# Fitting a helical minibinder to an AbiEii/AbiGii family protein

This site mixes chemistries. Exposed leucines, aromatic rings and loop backbone lie among acidic side chains, so a binder has to cover nonpolar surface without stranding polar groups away from water. The target is a bacterial nucleotidyl transferase of the AbiEii/AbiGii toxin family.

Target sequence: MEKTLKVINGLLENGLIKNYAIGGGIAAVFYIEPILTYDIDIFFVPDEKNEGLLPLSPVYEYLKKRGYSPEKEHIVIEGIPVQFLPVFDELIEEAVNEAVQIHYKSTRVRVMKMEYLIAIMLQTNRQKDRNRVIKAVSEAEIDRNLLDNILDRFNLKEKFERILEMYNAE

Starting minibinder, 84 residues: MKEKKKEIAKELEKALKEFYKSIGDNEKEKIEVHILKKLIHYIFYQGTKDSVERLIKWLENSSNSDNPYVKKIIKLLKELIELA

Co-folded model of the target and the binder:
């Protein structure tokens, strides 16, 4: 994992992206007990240039030149599947901009705050996302003022309360 | 229930599939189509006007903006905004 994260940091250091944060299942591992996931989700702020279908082309060309191979929506970097997603809405963009720096061994990485991970999972509203919200609430230290502010601004508070009611009824 | 929204979703999936076939063995474009499919799924069910407008701008500014299937995708996304 550390080698993979160093390659991702190289994208930032070489100006291929303006910013990034680890999201999804791997980001949750920094805050709660491990879940079964091996994919790294990288949400990034693209550079203004777009030579491909999406503003992803400079990232993939850089990685391809370094011998990394794509597999569907992933590119394998040092043995780990990585998915690169440009920030596609206001919630994701804020989550990337407000990300925290965390050490993984000797490497600093940017990771989405748990409060933003919860909001994103409520927005996508898949079954696995609802389960992850419940696990996050049960296990993580959550800044409730921050979470409530995010949920209000993005109209997610009712979804959050419904999931908590379902969990408590069990 | 919005039958027009369901029709837009079917047309988007069809246009994406046809574009994917048209690009042959271009690995860069294939991975971008997979990511585009994922973004459309997020946006279609939970997206905002901002998220749809961002996607439209990316496609309009892309090197593929003249492709007839990409033009169809852009048109369908603009129709999606009008339903909101």

All structures and binding outcomes here are computed predictions, not experimental measurements.

The binder meets the target mainly through helices 2 and 3 and the loop after helix 3. Each step makes substitutions in the parent, the best design up to that point, and is compared with it.

## Helices 2 and 3 along the target's loops

Step 1, E32S+Y42F+S51V+R54E, underperforms the parent in silico by a wide margin. In the parent, binder E32 hydrogen-bonds to the backbone of target L53 and S57, Y42 rests on target F88 and T124, and S51 meets target D89. Binder R54 forms a salt bridge with target E93, which glutamate could turn into repulsion. The variant has no reliable bound structure, so that explanation is an inference.

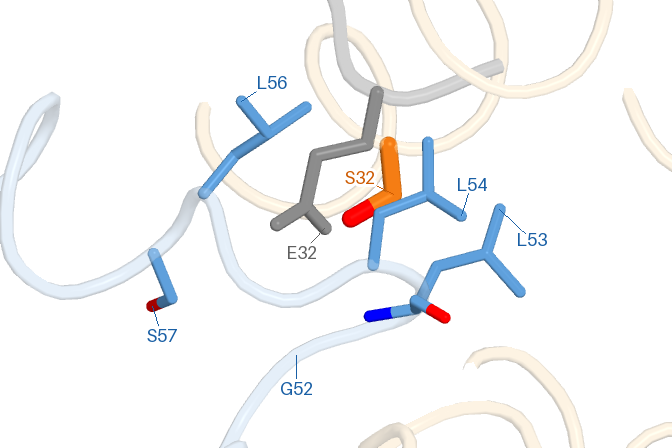
E32S overlaid on the parent's pose near target L53, L56 and S57, with the old side chain gray, the new one orange and target residues blue. The close-ups each come from a single predicted structure, whose polar contacts are dashed; the text counts only contacts that most of the models share.

Step 2 introduces V33I+L36F+L55H+W58F and strongly underperforms in silico. The parent's L36 lies against target L53 and L54, and its W58 covers target P55, P86 and F88, while V33 and L55 only graze the target. The variant cannot be placed with confidence. Reshaping this nonpolar face may spoil the fit or disturb the binder's own fold.

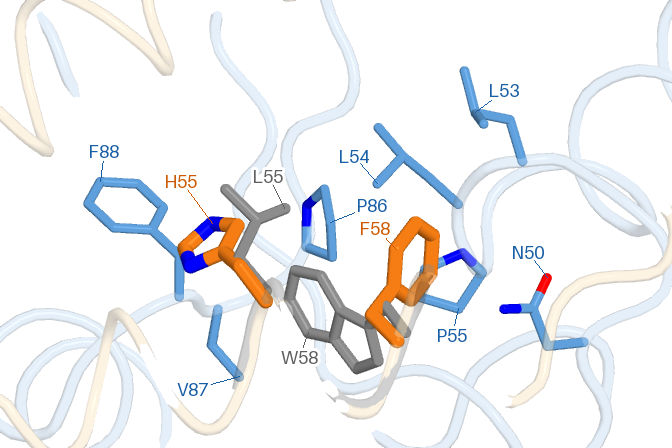
W58F and L55H overlaid on the parent's pose, with target L54, P55, P86 and F88.

With L36I+K38V+L39K, step 3 also falls far below the parent computationally. Valine cannot make binder K38's hydrogen bond to target Q83, and lysine puts a charge where binder L39 touches target F88. Either could be costly, as could a β-branched side chain at position 36, but no dependable pose distinguishes them.

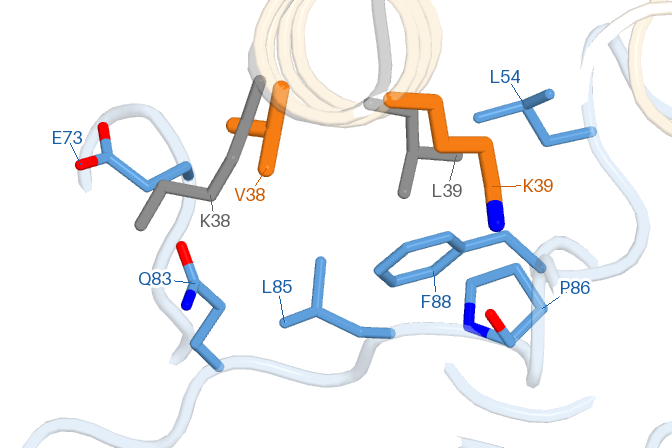
K38V and L39K superposed on the parent's pose beside target Q83, L85 and F88.

Step 4 makes F19L+L36K, which underperforms heavily in silico. Both original residues contact target L53, F19 reaching it from helix 1. The variant's placement is uncertain, but shrinking one hydrophobic partner and charging the other plausibly leaves that leucine poorly enclosed.

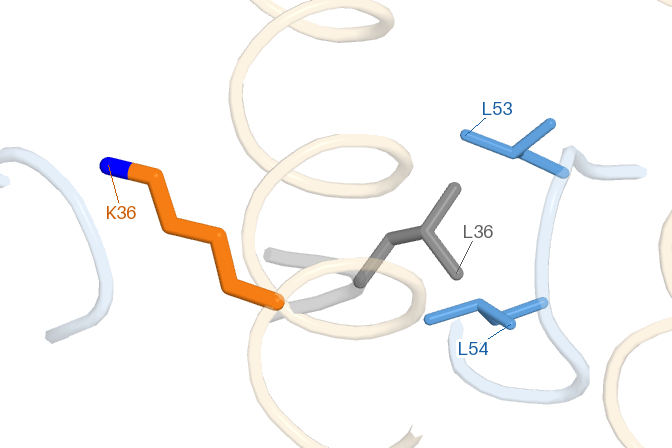
L36K laid onto the parent's pose next to target L53 and L54.

In step 5, F19N+E27D+R54L+V70F brings another large predicted loss. It removes the binder's ring beside target L53 and the arginine that bonds to target E93 and the V87 backbone. It also shortens binder E27, a neighbor of target P70, and enlarges V70, which only brushes target L53. No trustworthy complex emerges, and the cause remains unassigned.

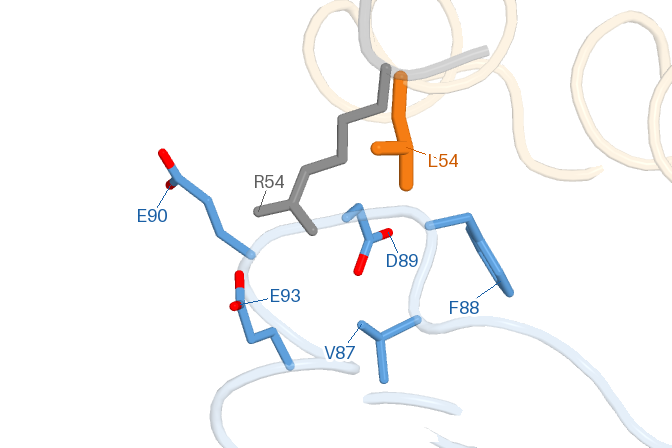
R54L overlaid on the parent's pose among target V87, F88, D89 and E93.

## Polar contacts and their neighbors

Step 6, K28R+S51Y, underperforms in silico, though less severely. The parent's K28 hydrogen-bonds to target S57 and pairs with target E61. Arginine keeps the charge, so its different shape, or tyrosine's bulk near target D89, may be responsible. The modelled pose is too uncertain to tell.

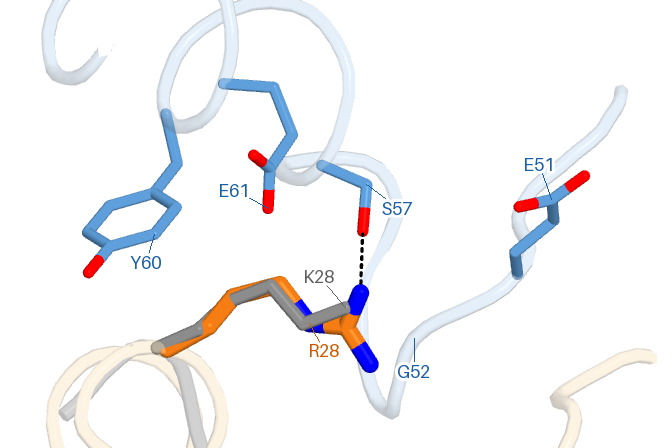
K28R with target S57, Y60 and E61.

Step 7, E32Q+Y45L, outperforms the parent in silico. Binder Q32 keeps a hydrogen bond to the backbone of target L53, adds one to that of L54, bonds to S57 and reaches Y60. An amide can donate to backbone carbonyls, which a carboxylate cannot, and it is cheaper to bury. Meanwhile binder L45 settles against target T124, where tyrosine has no steady contact. Either substitution could account for the gain, and both are carried forward.

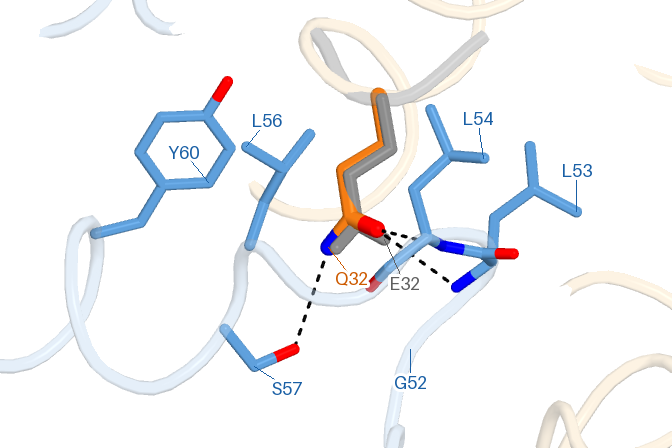
E32Q beside target L53, L54, L56, S57 and Y60.

Step 8 adds Q46M+R54I and underperforms the new parent in silico. Binder M46 still touches target D89 and Q123 but gives up glutamine's hydrogen bond to D89. Binder I54 stays on target F88 while losing the E93 salt bridge and the bond to the V87 backbone. Nonpolar contact alone seems a poor replacement for these polar links.

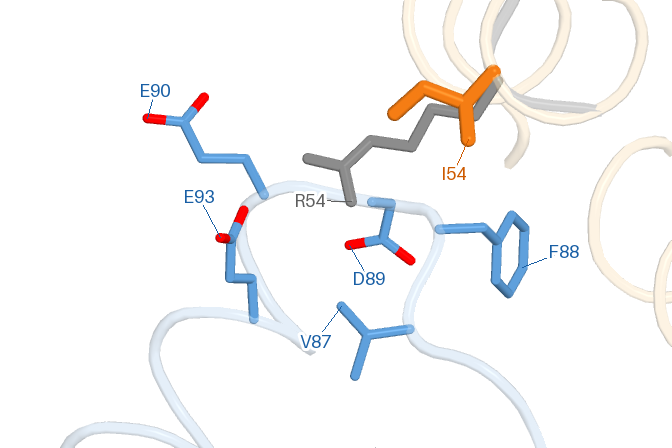
R54I with target V87, F88, D89 and E93.

F19L+E29A+V33R+R54E, step 9, underperforms by a large computed margin. Binder position 54 again turns acidic beside target E93. Around target L53, the binder loses the F19 ring and changes two marginal neighbors, E29 and V33. Repulsion and poorer cover of the leucine are both plausible, though there is no credible pose in which to check them.

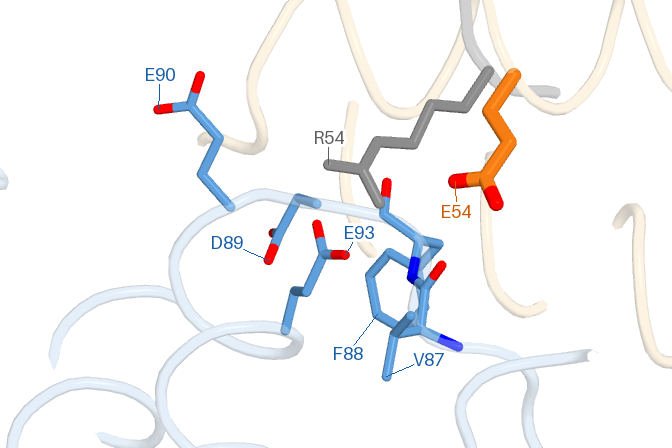
R54E superposed on the parent's pose near target D89, E90 and E93.

Step 10 combines E27A+S51T+L59W and lands far behind the parent in silico. In the parent, E27 only skims target P70, and S51 skims target F88 and D89, whereas L59 sits against target L53. Crowding by tryptophan is therefore a reasonable suspect, but the variant's binding geometry is unresolved.

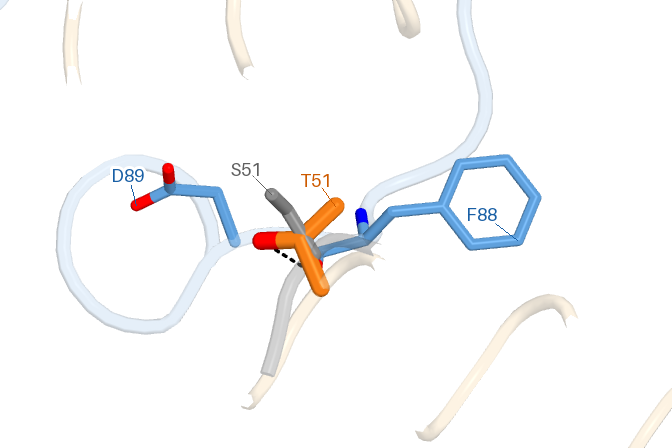
S51T next to target F88 and D89.

For step 11, E29R+L39Y+Q46N+L59K, the prediction is a steep drop. Binder L39, which contacts target L54 and F88, becomes larger and more polar, and L59 becomes charged beside target L53. Binder Q46, which bonds to target D89, is shortened, and peripheral E29 reverses charge. Disrupted hydrophobic packing is a likely contributor, although the complex is not modelled reliably.

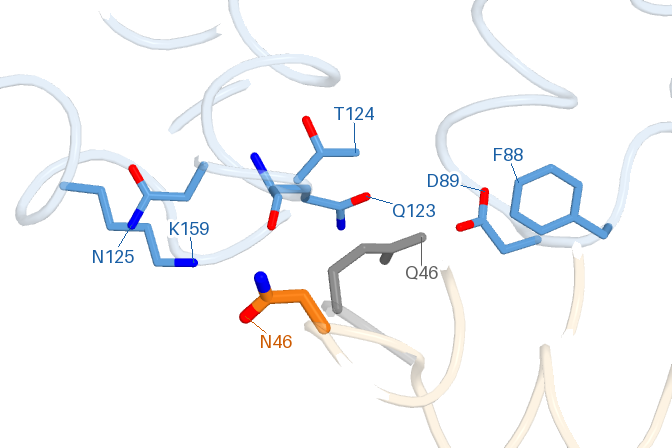
Q46N laid onto the parent's pose with target D89, Q123 and T124.

## The patches around target Y60 and P86

Step 12 makes K28E+I31W+W58Y and greatly outperforms the parent in silico. Binder W31 retains isoleucine's contacts with target Y60, P70, E73 and I75 and extends to L56, V59 and F84, suggesting that the indole fills spare hydrophobic space. Binder Y58 gives up target F88 but reaches P46 and hydrogen-bonds to the V87 backbone.

Binder E28 bonds to target S57, although it replaces the salt bridge to target E61 with a close like charge. Nearby, binder E27 gains a hydrogen bond to target Y60 and a salt bridge with target K64. Some contacts disappear, including binder K38's hydrogen bond to target Q83. W31 is an attractive explanation, but no variant isolates it. All three substitutions enter the parent.

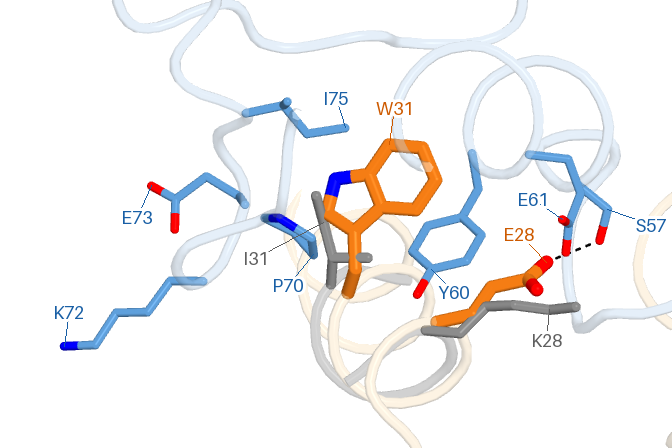
I31W and K28E among target S57, Y60, E61, P70, E73 and I75.

## The binder's loop and the middle of helix 2

Step 13, S51G+S63K, roughly matches the parent in silico. Binder position 51 remains at the fringe of target F88 and D89. Binder K63 loses serine's hydrogen bond to the target E51 backbone but keeps the backbone-to-backbone bond with target G52, which may explain the tolerance. The parent is retained.

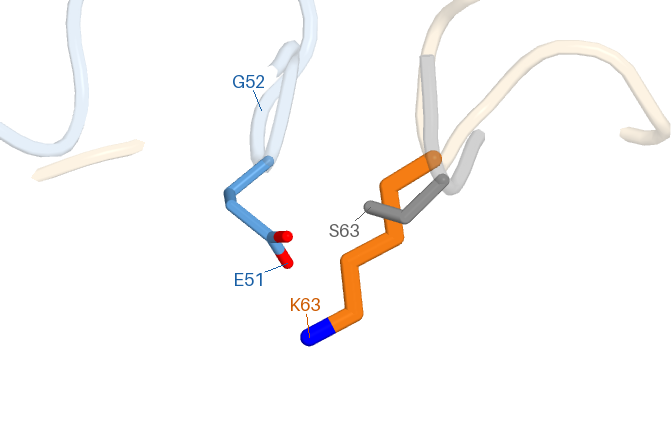
S63K beside target E51 and G52.

Step 14, H34S+I35A+Q46N, underperforms sharply in silico. Binder S34 still meets target K72 and E73, and N46 still hydrogen-bonds to target Q123, now through its backbone. The clearest change is at binder position 35, where isoleucine fits against target L54, L56, E73 and L85 and alanine hardly reaches them. A central cavity is the likeliest cause, though the other substitutions may contribute.

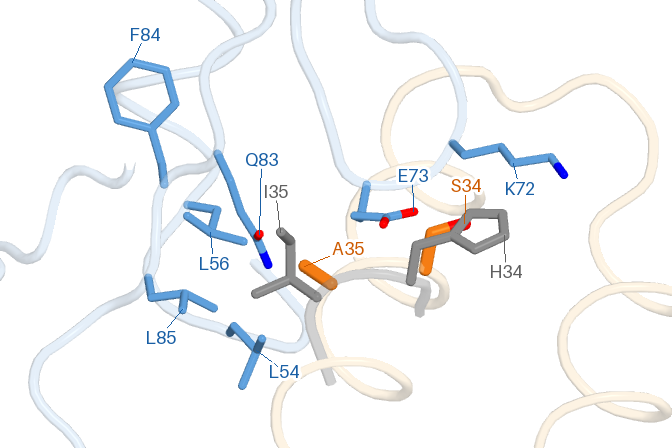
I35A and H34S with target L54, L56, K72, E73 and L85.

Step 15, S51G+S62G+S63K+N64L, outperforms the parent in silico and is kept. Binder L64 lies against target L53, which asparagine only grazes. Binder G62 surrenders serine's bond to target G52, while the K63 backbone now bonds to target N50 as well as G52. Binder G51 stays peripheral. Because S51G+S63K alone is neutral, the gain appears to need S62G, N64L or both. Glycine may let the loop adjust while leucine adds nonpolar cover.

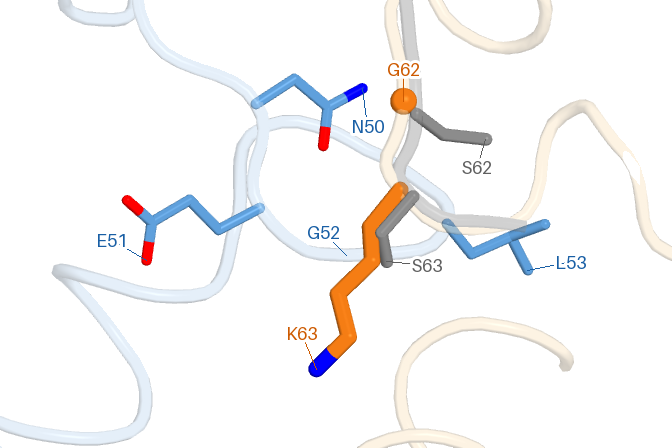
S63K and S62G alongside target N50, E51, G52 and L53.

## The whole interface

The step 15 design is the overall best. It far outperforms the start in silico, has a confidently predicted interface, and carries K28E+I31W+E32Q+Y45L+S51G+W58Y+S62G+S63K+N64L.

Final sequence: MKEKKKEIAKELEKALKEFYKSIGDNEEEKWQVHILKKLIHYIFLQGTKDGVERLIKYLENGKLSDNPYVKKIIKLLKELIELA

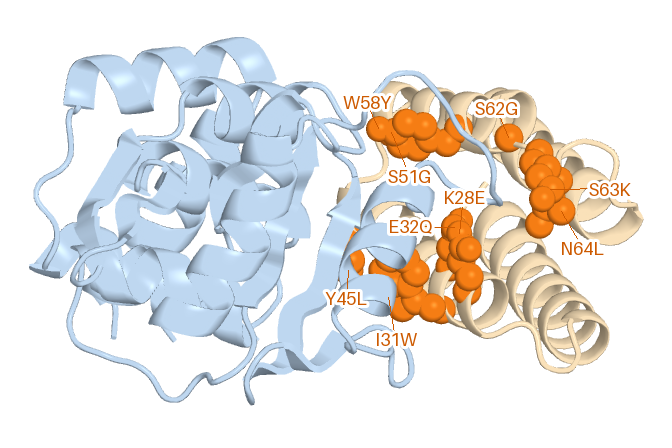
The final complex, with the target pale blue, the binder pale orange and side chains that differ from the start as orange spheres.

The predictions favor a hydrophobic cradle for target L53 and L54, built from binder F19, I35, L36, L39, L59 and L64. They also favor designs with a large aromatic at position 31 beside target Y60, a tyrosine at 58 beside target P86, and a leucine at 45 against target T124.

Among polar contacts, the favored designs have a neutral amide at binder position 32 for the target's loop backbone, glutamine at 46 near target D89 and Q123, and arginine at 54 opposite target E93. At position 63 the backbone appears to matter more than the side chain.

The predictions argue against adding charge or bulk at binder positions 36, 39 and 59, shrinking F19 or I35, and replacing R54 with an acidic or nonpolar residue. Every substitution is tested alongside others, so these preferences are firmer as a pattern than for any single position.